The target is an NlpC/P60 domain-containing protein: MKTKKIIASMLFIGFCLVSHAQTTNKSKTGDQDNLTKEYFSQIMGVAINTTTSTKLYQFVYDWLGTPYRLGGDSKKGIDCSKFSLAVYENVFNTTIGYNSRNQYDNVTPIRKSDLQAGDLVFFKIRSKSITHVGVYLGDDKFAHASSSKGVMVSSLNEAYWQRYYYNGGRPKKDEDRIMTADASNYKEDNK

The starting binder is a nanobody, numbered sequentially along its chain: EVQLLESGGGEVQPGGSLRLSCAASGFTLDDYHMSWYRQAPGKQREWVSVIFRNGNTKYAESVKGRFTISRDNAKNTLYLQMSSLRAEDTAVYYCVRVGGIIYTTRPDITFYWGQGTLVTVKP

Predicted starting complex, target first:
């Protein structure tokens, strides 16, 4: 049997656009949001539904892997309280204090079962004082600057974090805050 | 300009191995989180793996233990080492940069897709 020129036509059709993005991106804004939410859900292990804003999760994603540095406040290095402050300044357009103890002094305490995304979570790691803070993401996950691993997502269900968990907190509105008397409280706890 | 060019796809027997490469240009690879996606015929795109800026990795359950993401910063190249390949791994594989350190007030995140490379695992 003689092979015909049909092979050339089949090869041309087979060449036609196996790539995803060659066509113009005609996705609606909701479709783009859904792809991003699915991606962050997989990366962070949280459920992000179609109505949830991605601002918090985008900020956390951008900062993942940033090294820990005591007193640091940049992508070159950041500590736990500076990370939670950066989240609040950039995602929620408010301030919460410069170290973990000052942050706790200005929250409404929140029971663990009542935590919502954006709430703060506080830990006493081998200490009678608060030594660590993170930002709750939902589904028992929180984002924090770990001294050993930098900015990461961890689970409140992990034995280490369960052991040292102290309390949750929701930052008070500006009008409800107790005015701080001393700028020296802006330094991070060194542990 | 951001460009991602995948290569190394091809036909392989079940249980076989392939290594995909993604040559990146227009940015420094290890300043960003980098992902692999795949799309089987008639299916939605599926996340496969990520390598974070600091080198930490994460995998979809369907590929964990069989696939390894890595990079060579001197060559500005991302890799996906695939082993113990199965028929369900047949797909076009995409190198993806998701997001960036781009100063913006919008909550949106940009996906930068490569052209894709086809992996076919014979039945």
């Amino acid at each position: 049997m003689k092979t015909k020129k049909i092979i050339a036509s089949m090869l041309f059709i087979g060449f036609c656009l196996v790539s995803h993005a060659q066509t113009t991106n005609k996705s609606k804004t909701g479709d783009q949001d859904n792809l991003t939410k699915e991606y962050f859900s997989q990366i962070m292990g949280v459920a992000i539904n179609t109505t949830t804003s991605t601002k918090l999760y985008q900020f956390v994603y951008d900062w993942l892997g940033t090294p820990y540095r005591l007193g640091g406040d940049s992508k070159k290095g950041i500590d736990c309280s500076k990370f939670s402050l950066a989240v609040y300044e950039n995602v929620f357009n408010t301030t919460i204090g410069y170290n973990s103890r000052n942050q706790y002094d200005n929250v409404t305490p929140i029971r663990k079962s009542d935590l919502q995304a954006g709430d703060l979570v506080f830990f006493k790691i081998r200490s009678k004082s608060i030594t660590h803070v993170g930002v709750y993401l939902g589904d028992d996950k929180f984002a924090h600057a770990s001294s050993s691993k930098g900015v990461m997502v961890s689970s409140l269900n992990e034995a280490y974090w369960q052991r040292y968990y102290y309390n949750g907190g929701r930052p008070k509105k500006d009008e409800d805050r107790i005015m701080t008397a001393d700028a020296s409280n802006y330094k991070e706890d060194n542990k | 300009e951001v460009q991602l060019l995948e290569s190394g796809g091809g036909e392989v027997q079940p249980g076989g191995s392939l290594r995909l490469s993604c040559a990146a240009s227009g940015f420094t690879l290890d300043d960003y989180h980098m992902s692999w996606y795949r799309q089987a015929p008639g299916k939605q795109r599926e996340w496969v793996s990520v390598i974070f800026r600091n080198g930490n990795t994460k995998y979809a359950e369907s590929v964990k233990g069989r696939f390894t993401i890595s990079r060579d910063n001197a060559k500005n190249t991302l890799y996906l080492q695939m082993s113990s390949l199965r028929a369900e791994d047949t797909a076009v594989y995409y190198c993806v940069r998701v997001g960036g350190i781009i100063y913006t007030t919008r909550p949106d995140i940009t996906f930068y897709w490569g052209q894709g490379t086809l992996v076919t695992v014979k039945p």

All structures and binding effects described here are computational predictions, with no experimental measurements behind them.

Q: What does Ile109→Gly, in the binder's CDR3, do to the interaction?

A: Predicted binding is reduced. Isoleucine rests against target Thr36, Phe40, Gln58 and Tyr61, whereas glycine, in a shifted pose, offers only a backbone hydrogen bond to target Gln32. That bond probably cannot replace nonpolar contact with aromatic rings. The starting design remains the parent sequence, meaning the best design so far, from which the next variant is made.

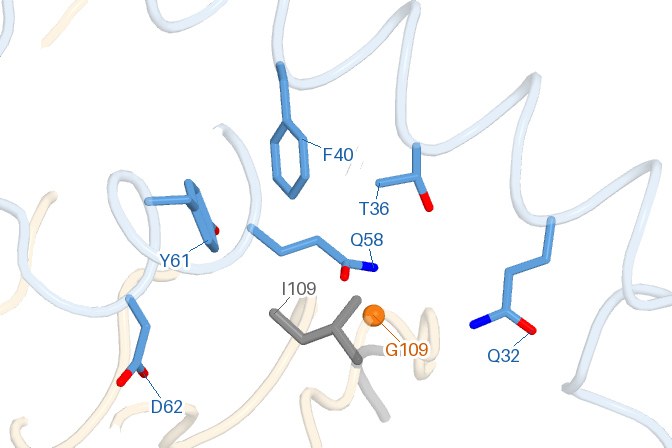
Ile109→Gly, with the old side chain in gray, the new residue in orange and target residues, including Thr36, Phe40 and Tyr61, in blue. Throughout, dashed lines are the polar contacts of just the one model drawn; some don't hold up in repeat predictions, and the text doesn't count them.

Q: How does Val98→Met, also in CDR3, compare with the parent sequence?

A: It is expected to be a much weaker binder. Valine sits against target Tyr39 and Tyr61, and its backbone hydrogen-bonds to Tyr61. With methionine, the binder cannot be placed reliably. Both side chains are nonpolar, so methionine's extra length may be the difficulty.

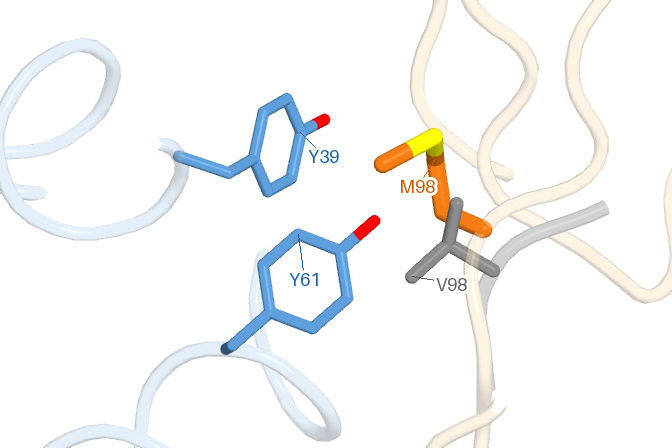
Val98→Met beside target Tyr39 and Tyr61.

Q: What follows from Asn54→Leu in CDR2?

A: The modelled interaction gets weaker. Asparagine touches target Gly65, and leucine extends that contact to Thr66 and Pro67 as the pose shifts. The broader contact does not explain the loss, although this target loop may suit a polar neighbor better.

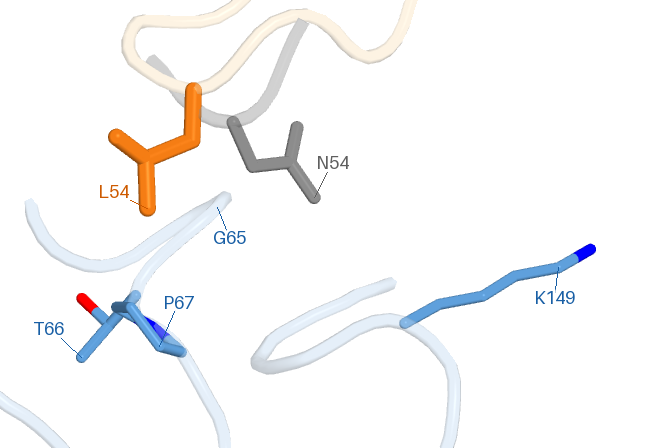
Asn54→Leu with target Gly65, Thr66, Pro67 and Lys149.

Q: What is the effect of Phe111→Glu in CDR3?

A: The modelled interface deteriorates sharply. Phenylalanine covers Leu35, Thr36 and Tyr39 on a target helix, and the glutamate variant has no dependable pose. Replacing a broad nonpolar ring with a charge that prefers water is probably costly on this largely hydrophobic surface.

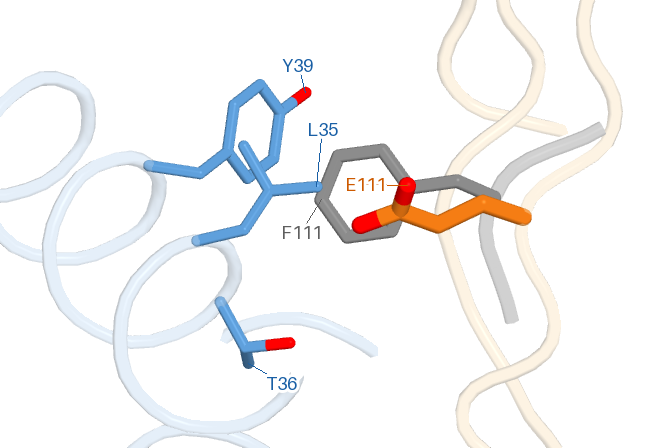
Phe111→Glu laid onto the parent's pose, with target Leu35, Thr36 and Tyr39.

Q: How does the binder fare with Phe52→Leu in CDR2?

A: Predicted binding is improved. Phenylalanine contacts target Ile43 and Leu64, while leucine keeps only Leu64. The binder shifts, and its Asp108 no longer lies near the like-charged target Asp33, but that separation also occurs in weaker variants. A plausible reading is that a smaller aliphatic side chain lets the binder settle more comfortably. Leu52 enters the parent sequence.

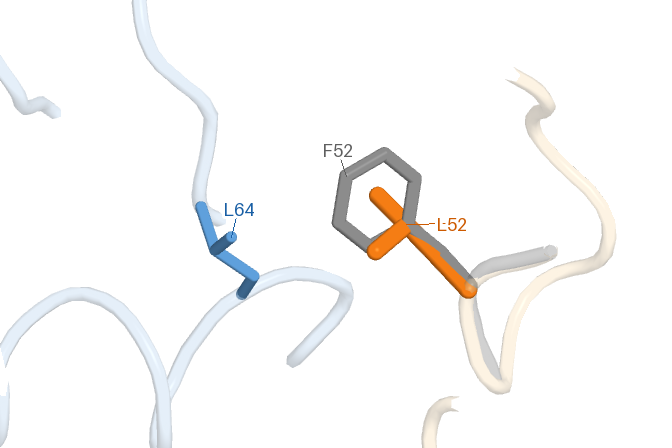
Phe52→Leu beside target Leu64, with the earlier binder laid onto the new pose.

Q: What happens with His33→Tyr/Ile101→Pro, in CDR1 and CDR3?

A: The pair is expected to hurt badly. Binder His33 hydrogen-bonds to the backbone of target Tyr61 and lies against Tyr61 and Leu64, while binder Ile101 only grazes target Asp62 and Lys75. No trustworthy arrangement emerges for the variant. Tyrosine may be too large, or proline may distort CDR3, but their effects cannot be separated.

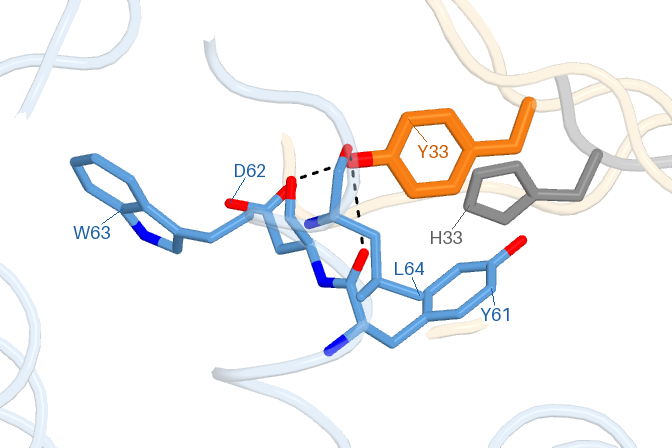
His33→Tyr with target Tyr61, Asp62, Trp63 and Leu64.

Q: What does Pro107→Gly do in CDR3?

A: The modelled interaction gets stronger. In the parent sequence, proline leans on target Lys55 and Gln58; glycine instead makes a backbone hydrogen bond to target Thr54. As the pose adjusts, target Gln58 gains a backbone hydrogen bond with binder Asp108 and loses contact with binder Ile109. Removing proline's rigid ring may free the loop to fit better. Gly107 is carried forward with Leu52.

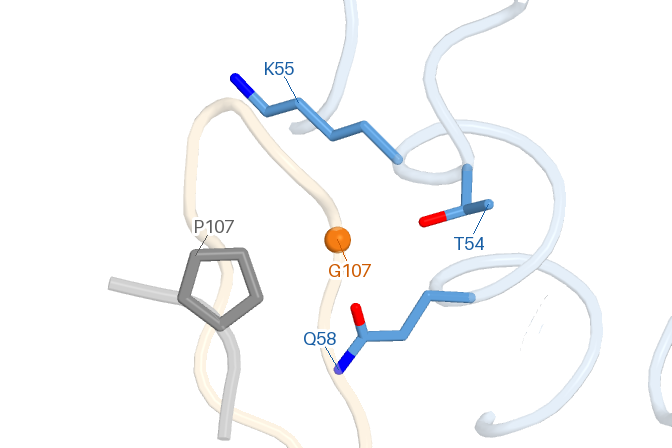
Pro107→Gly with target Thr54, Lys55 and Gln58, overlaid in the new pose.

Q: How does Leu52→Ile, an exchange of isomers in CDR2, turn out?

A: Predicted binding is essentially unchanged. Either side chain contacts target Leu64, suggesting that both branching patterns fit. The shifted pose brings binder Ile109 against target Gln58 and binder Thr110 against target Lys26, without a clear benefit. The parent sequence keeps leucine.

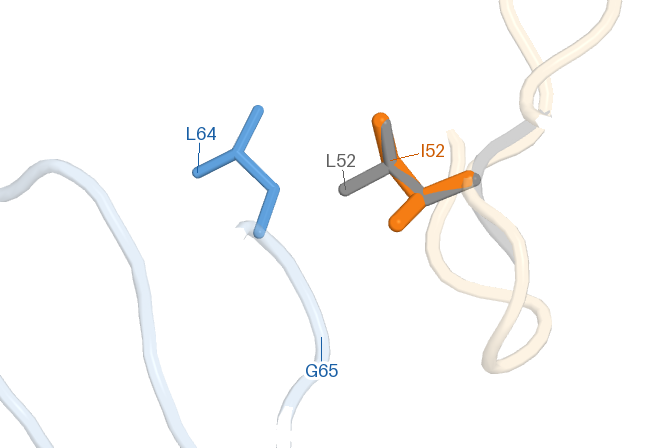
Leu52→Ile near target Leu64 and Gly65, overlaid in the new pose.

Q: What comes of Asn54→Glu/Phe111→Met, in CDR2 and CDR3?

A: This variant is expected to be a far weaker binder. In the parent, Asn54 meets target Gly65 and Phe111 covers target Leu35, Thr36 and Tyr39; the variant's placement is too uncertain to assign contacts. A need for the ring at 111 would agree with Phe111→Glu, but the new charge at 54 could also be responsible.

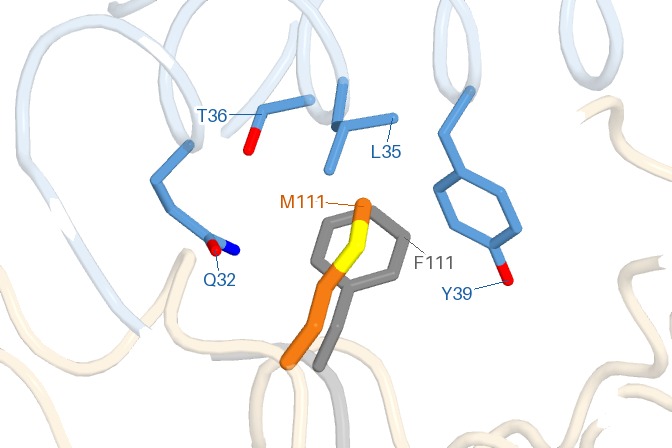
Phe111→Met with target Gln32, Leu35, Thr36 and Tyr39.

Q: What is the result of Ile101→Phe in CDR3?

A: The mutation is expected to make little difference. Neither residue holds a steady contact with the target, so the added ring apparently has no surface to cover. The pose moves and binder Ile109 loses a backbone hydrogen bond to target Gln32, at no evident cost. Ile101 stays in the parent sequence.

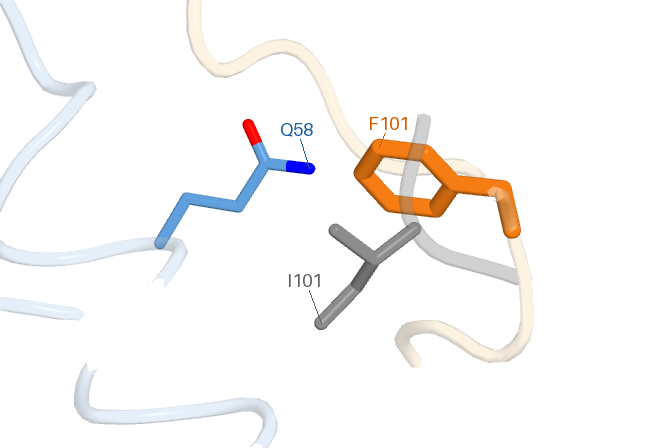
Ile101→Phe with target Gln58, overlaid in the new pose.

Q: How does the CDR3 pair Val98→Ser/Ile109→Glu perform?

A: Predicted binding is greatly reduced. Serine keeps the backbone hydrogen bond to target Tyr61 and adds a side-chain bond, but gives up valine's nonpolar contact with target Tyr39 and Tyr61. Glutamate meets target Gln58 in place of Gln32, Thr36, Phe40 and Tyr61. Binder Phe111 also pulls away from target Leu35 and Thr36. Together, the polar replacements appear to undo a hydrophobic cluster.

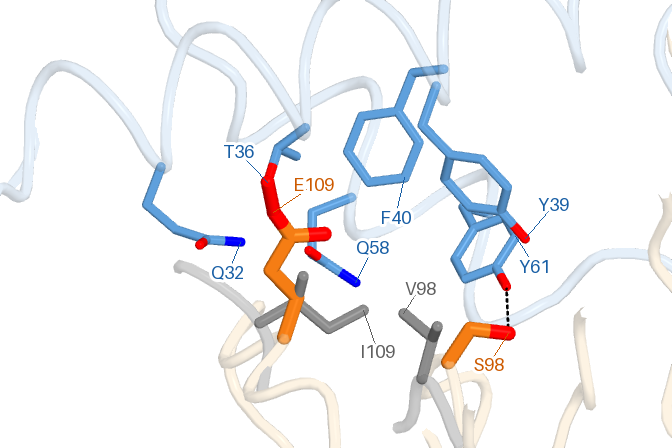
Val98→Ser/Ile109→Glu overlaid in the new pose, with target residues including Thr36, Tyr39, Phe40 and Tyr61.

Q: What does Val98→Ser do on its own?

A: The modelled interface deteriorates severely. Serine hydrogen-bonds to target Tyr39 and Tyr61 and still touches Tyr39, yet the pose changes and binder Ile109 and Phe111 both lose target Thr36. The new bonds seem a poor substitute for valine's compact nonpolar shape. This mutation suffices for a large predicted loss, leaving the role of Glu109 in the preceding pair unresolved.

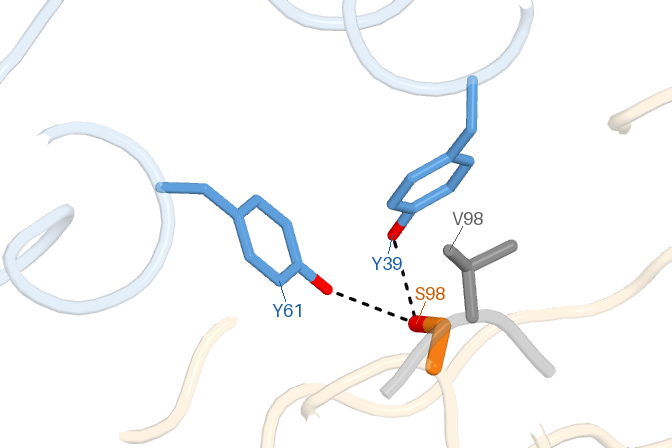
Val98→Ser beside target Tyr39 and Tyr61.

Q: Where does Leu52→Tyr, in CDR2, leave the design?

A: The modelled interaction gets much weaker. Tyrosine still contacts target Leu64, but the binder moves and its Val50 loses target Ile43. Since leucine also outperforms phenylalanine and roughly matches isoleucine, aromatic bulk here probably interferes with the fit of neighboring residues.

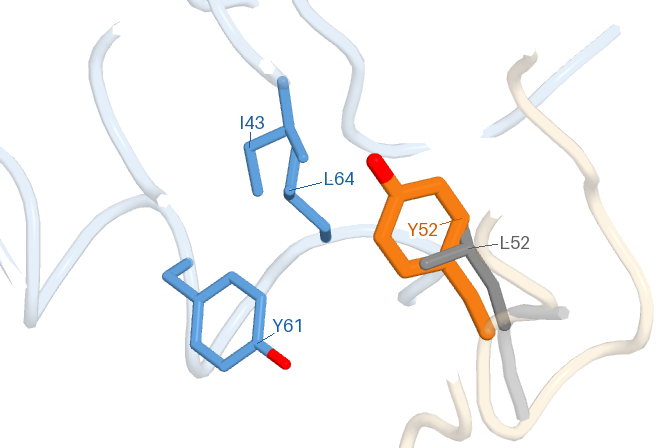
Leu52→Tyr with target Ile43, Tyr61 and Leu64.

Q: What is expected of Asp108→His in CDR3?

A: It is expected to hurt. Aspartate lies near the like-charged target Asp33 in the current parent sequence and makes a backbone hydrogen bond to target Gln58. Histidine removes both features and only brushes target Gln32 and Gln58 in an altered pose. Relieving an apparent repulsion is thus no guarantee of a gain, and the contacts alone do not settle the cause.

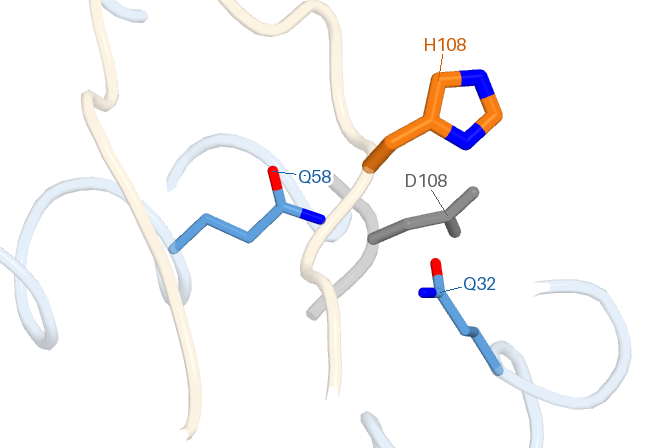
Asp108→His with target Gln32 and Gln58.

Q: How does the interface respond to Val98→Tyr in CDR3?

A: Predicted binding is reduced by a wide margin. Tyrosine reaches target Thr36 and Phe40 as well as Tyr39 and Tyr61, but the backbone hydrogen bond to Tyr61 disappears, and binder Ile109 loses target Phe40 and Tyr61. The large ring seems to displace its neighbor. New hydrogen bonds from binder Lys58 to the backbone of target Gln42 and Ile43 do not compensate.

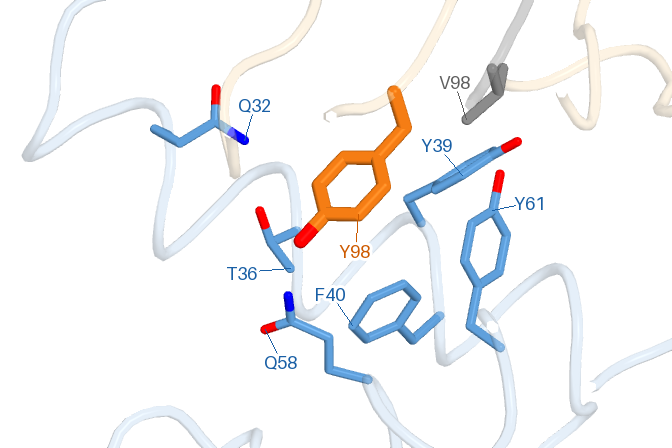
Val98→Tyr among target residues including Thr36, Tyr39, Phe40 and Tyr61.

Q: What does Ser35→Arg bring about in CDR1?

A: The variant is expected to be a much weaker binder. Serine hydrogen-bonds to target Tyr39, a ring also contacted by binder Val98 and Phe111. With arginine, no convincing bound arrangement is found. There is probably too little room for a long, charged side chain at this crowded spot.

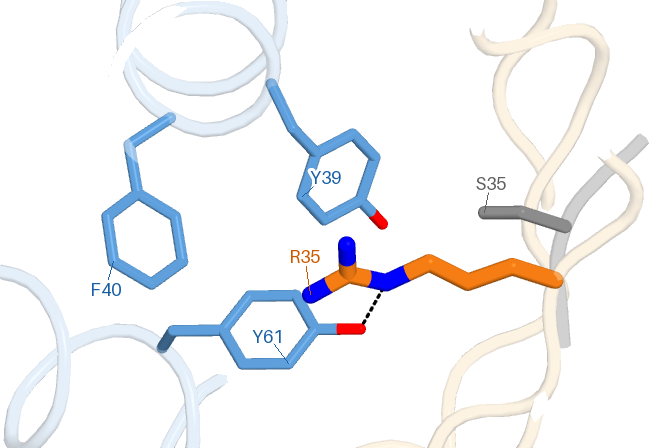
Ser35→Arg with target Tyr39, Phe40 and Tyr61.

Q: How does Thr104→Asn/Arg106→Asn, in CDR3, compare with the parent sequence?

A: The modelled interaction stays about as strong. Position 104 has no lasting target contact in either form, and position 106 loses only a glancing touch with target Lys55. In the shifted pose, binder Ile109 trades target Tyr61 for Gln58, and binder Asp108 loses its backbone bond to that glutamine. The mutated positions appear peripheral, and the pair is not kept.

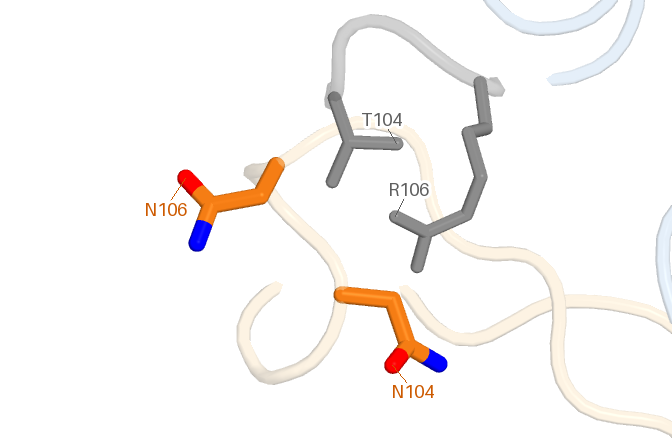
Thr104→Asn/Arg106→Asn overlaid in the new pose, with no target residue close enough to draw.

Q: What happens with Ile101→Ser/Gly107→His, both in CDR3?

A: The modelled interface improves. Serine lightly touches target Asp62 and Lys75, where isoleucine has no steady contact. Histidine gives up glycine's backbone bond to target Thr54 and just reaches Gln58. As the binder shifts, its Ile109 regains target Gln58, while backbone bonds from binder Asp108 to target Gln58 and binder Ile109 to target Gln32 are lost. These contacts do not clearly explain the gain, and neither mutation can be credited alone. Both are kept.

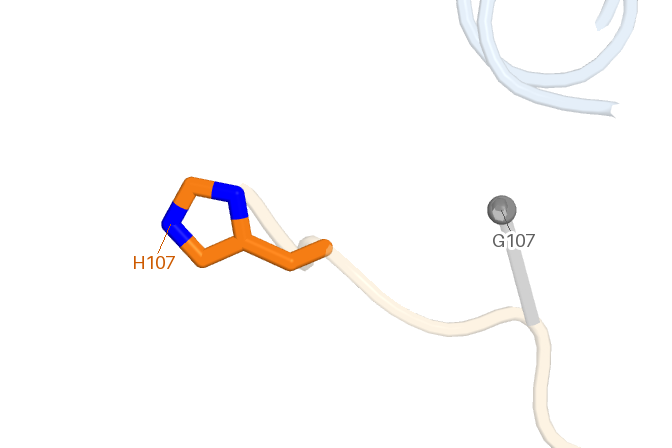
Gly107→His overlaid in the new pose, with no target residue near enough to show.

The best design overall carries Phe52→Leu/Ile101→Ser/Pro107→His. Its interface is confidently modelled, and it is expected to be a far stronger binder than the starting design.

Its sequence is: EVQLLESGGGEVQPGGSLRLSCAASGFTLDDYHMSWYRQAPGKQREWVSVILRNGNTKYAESVKGRFTISRDNAKNTLYLQMSSLRAEDTAVYYCVRVGGSIYTTRHDITFYWGQGTLVTVKP

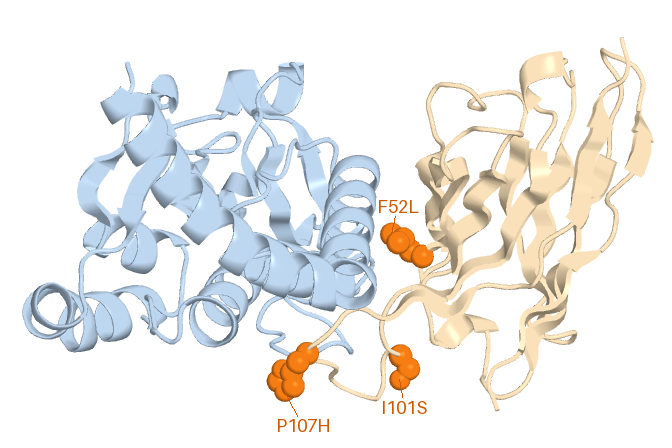
The final complex, with the target in pale blue, the binder in pale orange and side chains that differ from the start as orange spheres.

The predictions favor a binder that covers the target's helical surface around Tyr39 and Tyr61 with closely fitted nonpolar side chains. In CDR3, that means compact valine at 98, isoleucine at 109 reaching target Phe40, and phenylalanine at 111 over target Leu35, Thr36 and Tyr39. Small, polar Ser35 in the binder hydrogen-bonds to target Tyr39, and binder His33 to the backbone of target Tyr61. Beside target Leu64, binder position 52 does best with leucine or isoleucine.

Other binder residues support the final model but are untested by mutation: Tyr37 and Trp113 meet target Leu35; Trp47, Val50 and Lys58 meet target Ile43; and Arg53 forms a salt bridge with target Asp62. Binder positions 101, 104, 106 and 107 allow more variety, with glycine preferred to proline at 107, and Ser101 with His107 the best combination tried.

On the binder, the predictions argue against larger or polar residues at 98, aromatic rings at 52, arginine at 35, glycine at 109 and glutamate at 111. They also prefer Asn54 to leucine and Asp108 to histidine. Above all, they favor preserving the fit around the target's Tyr39 and Tyr61 over adding contacts that disturb it.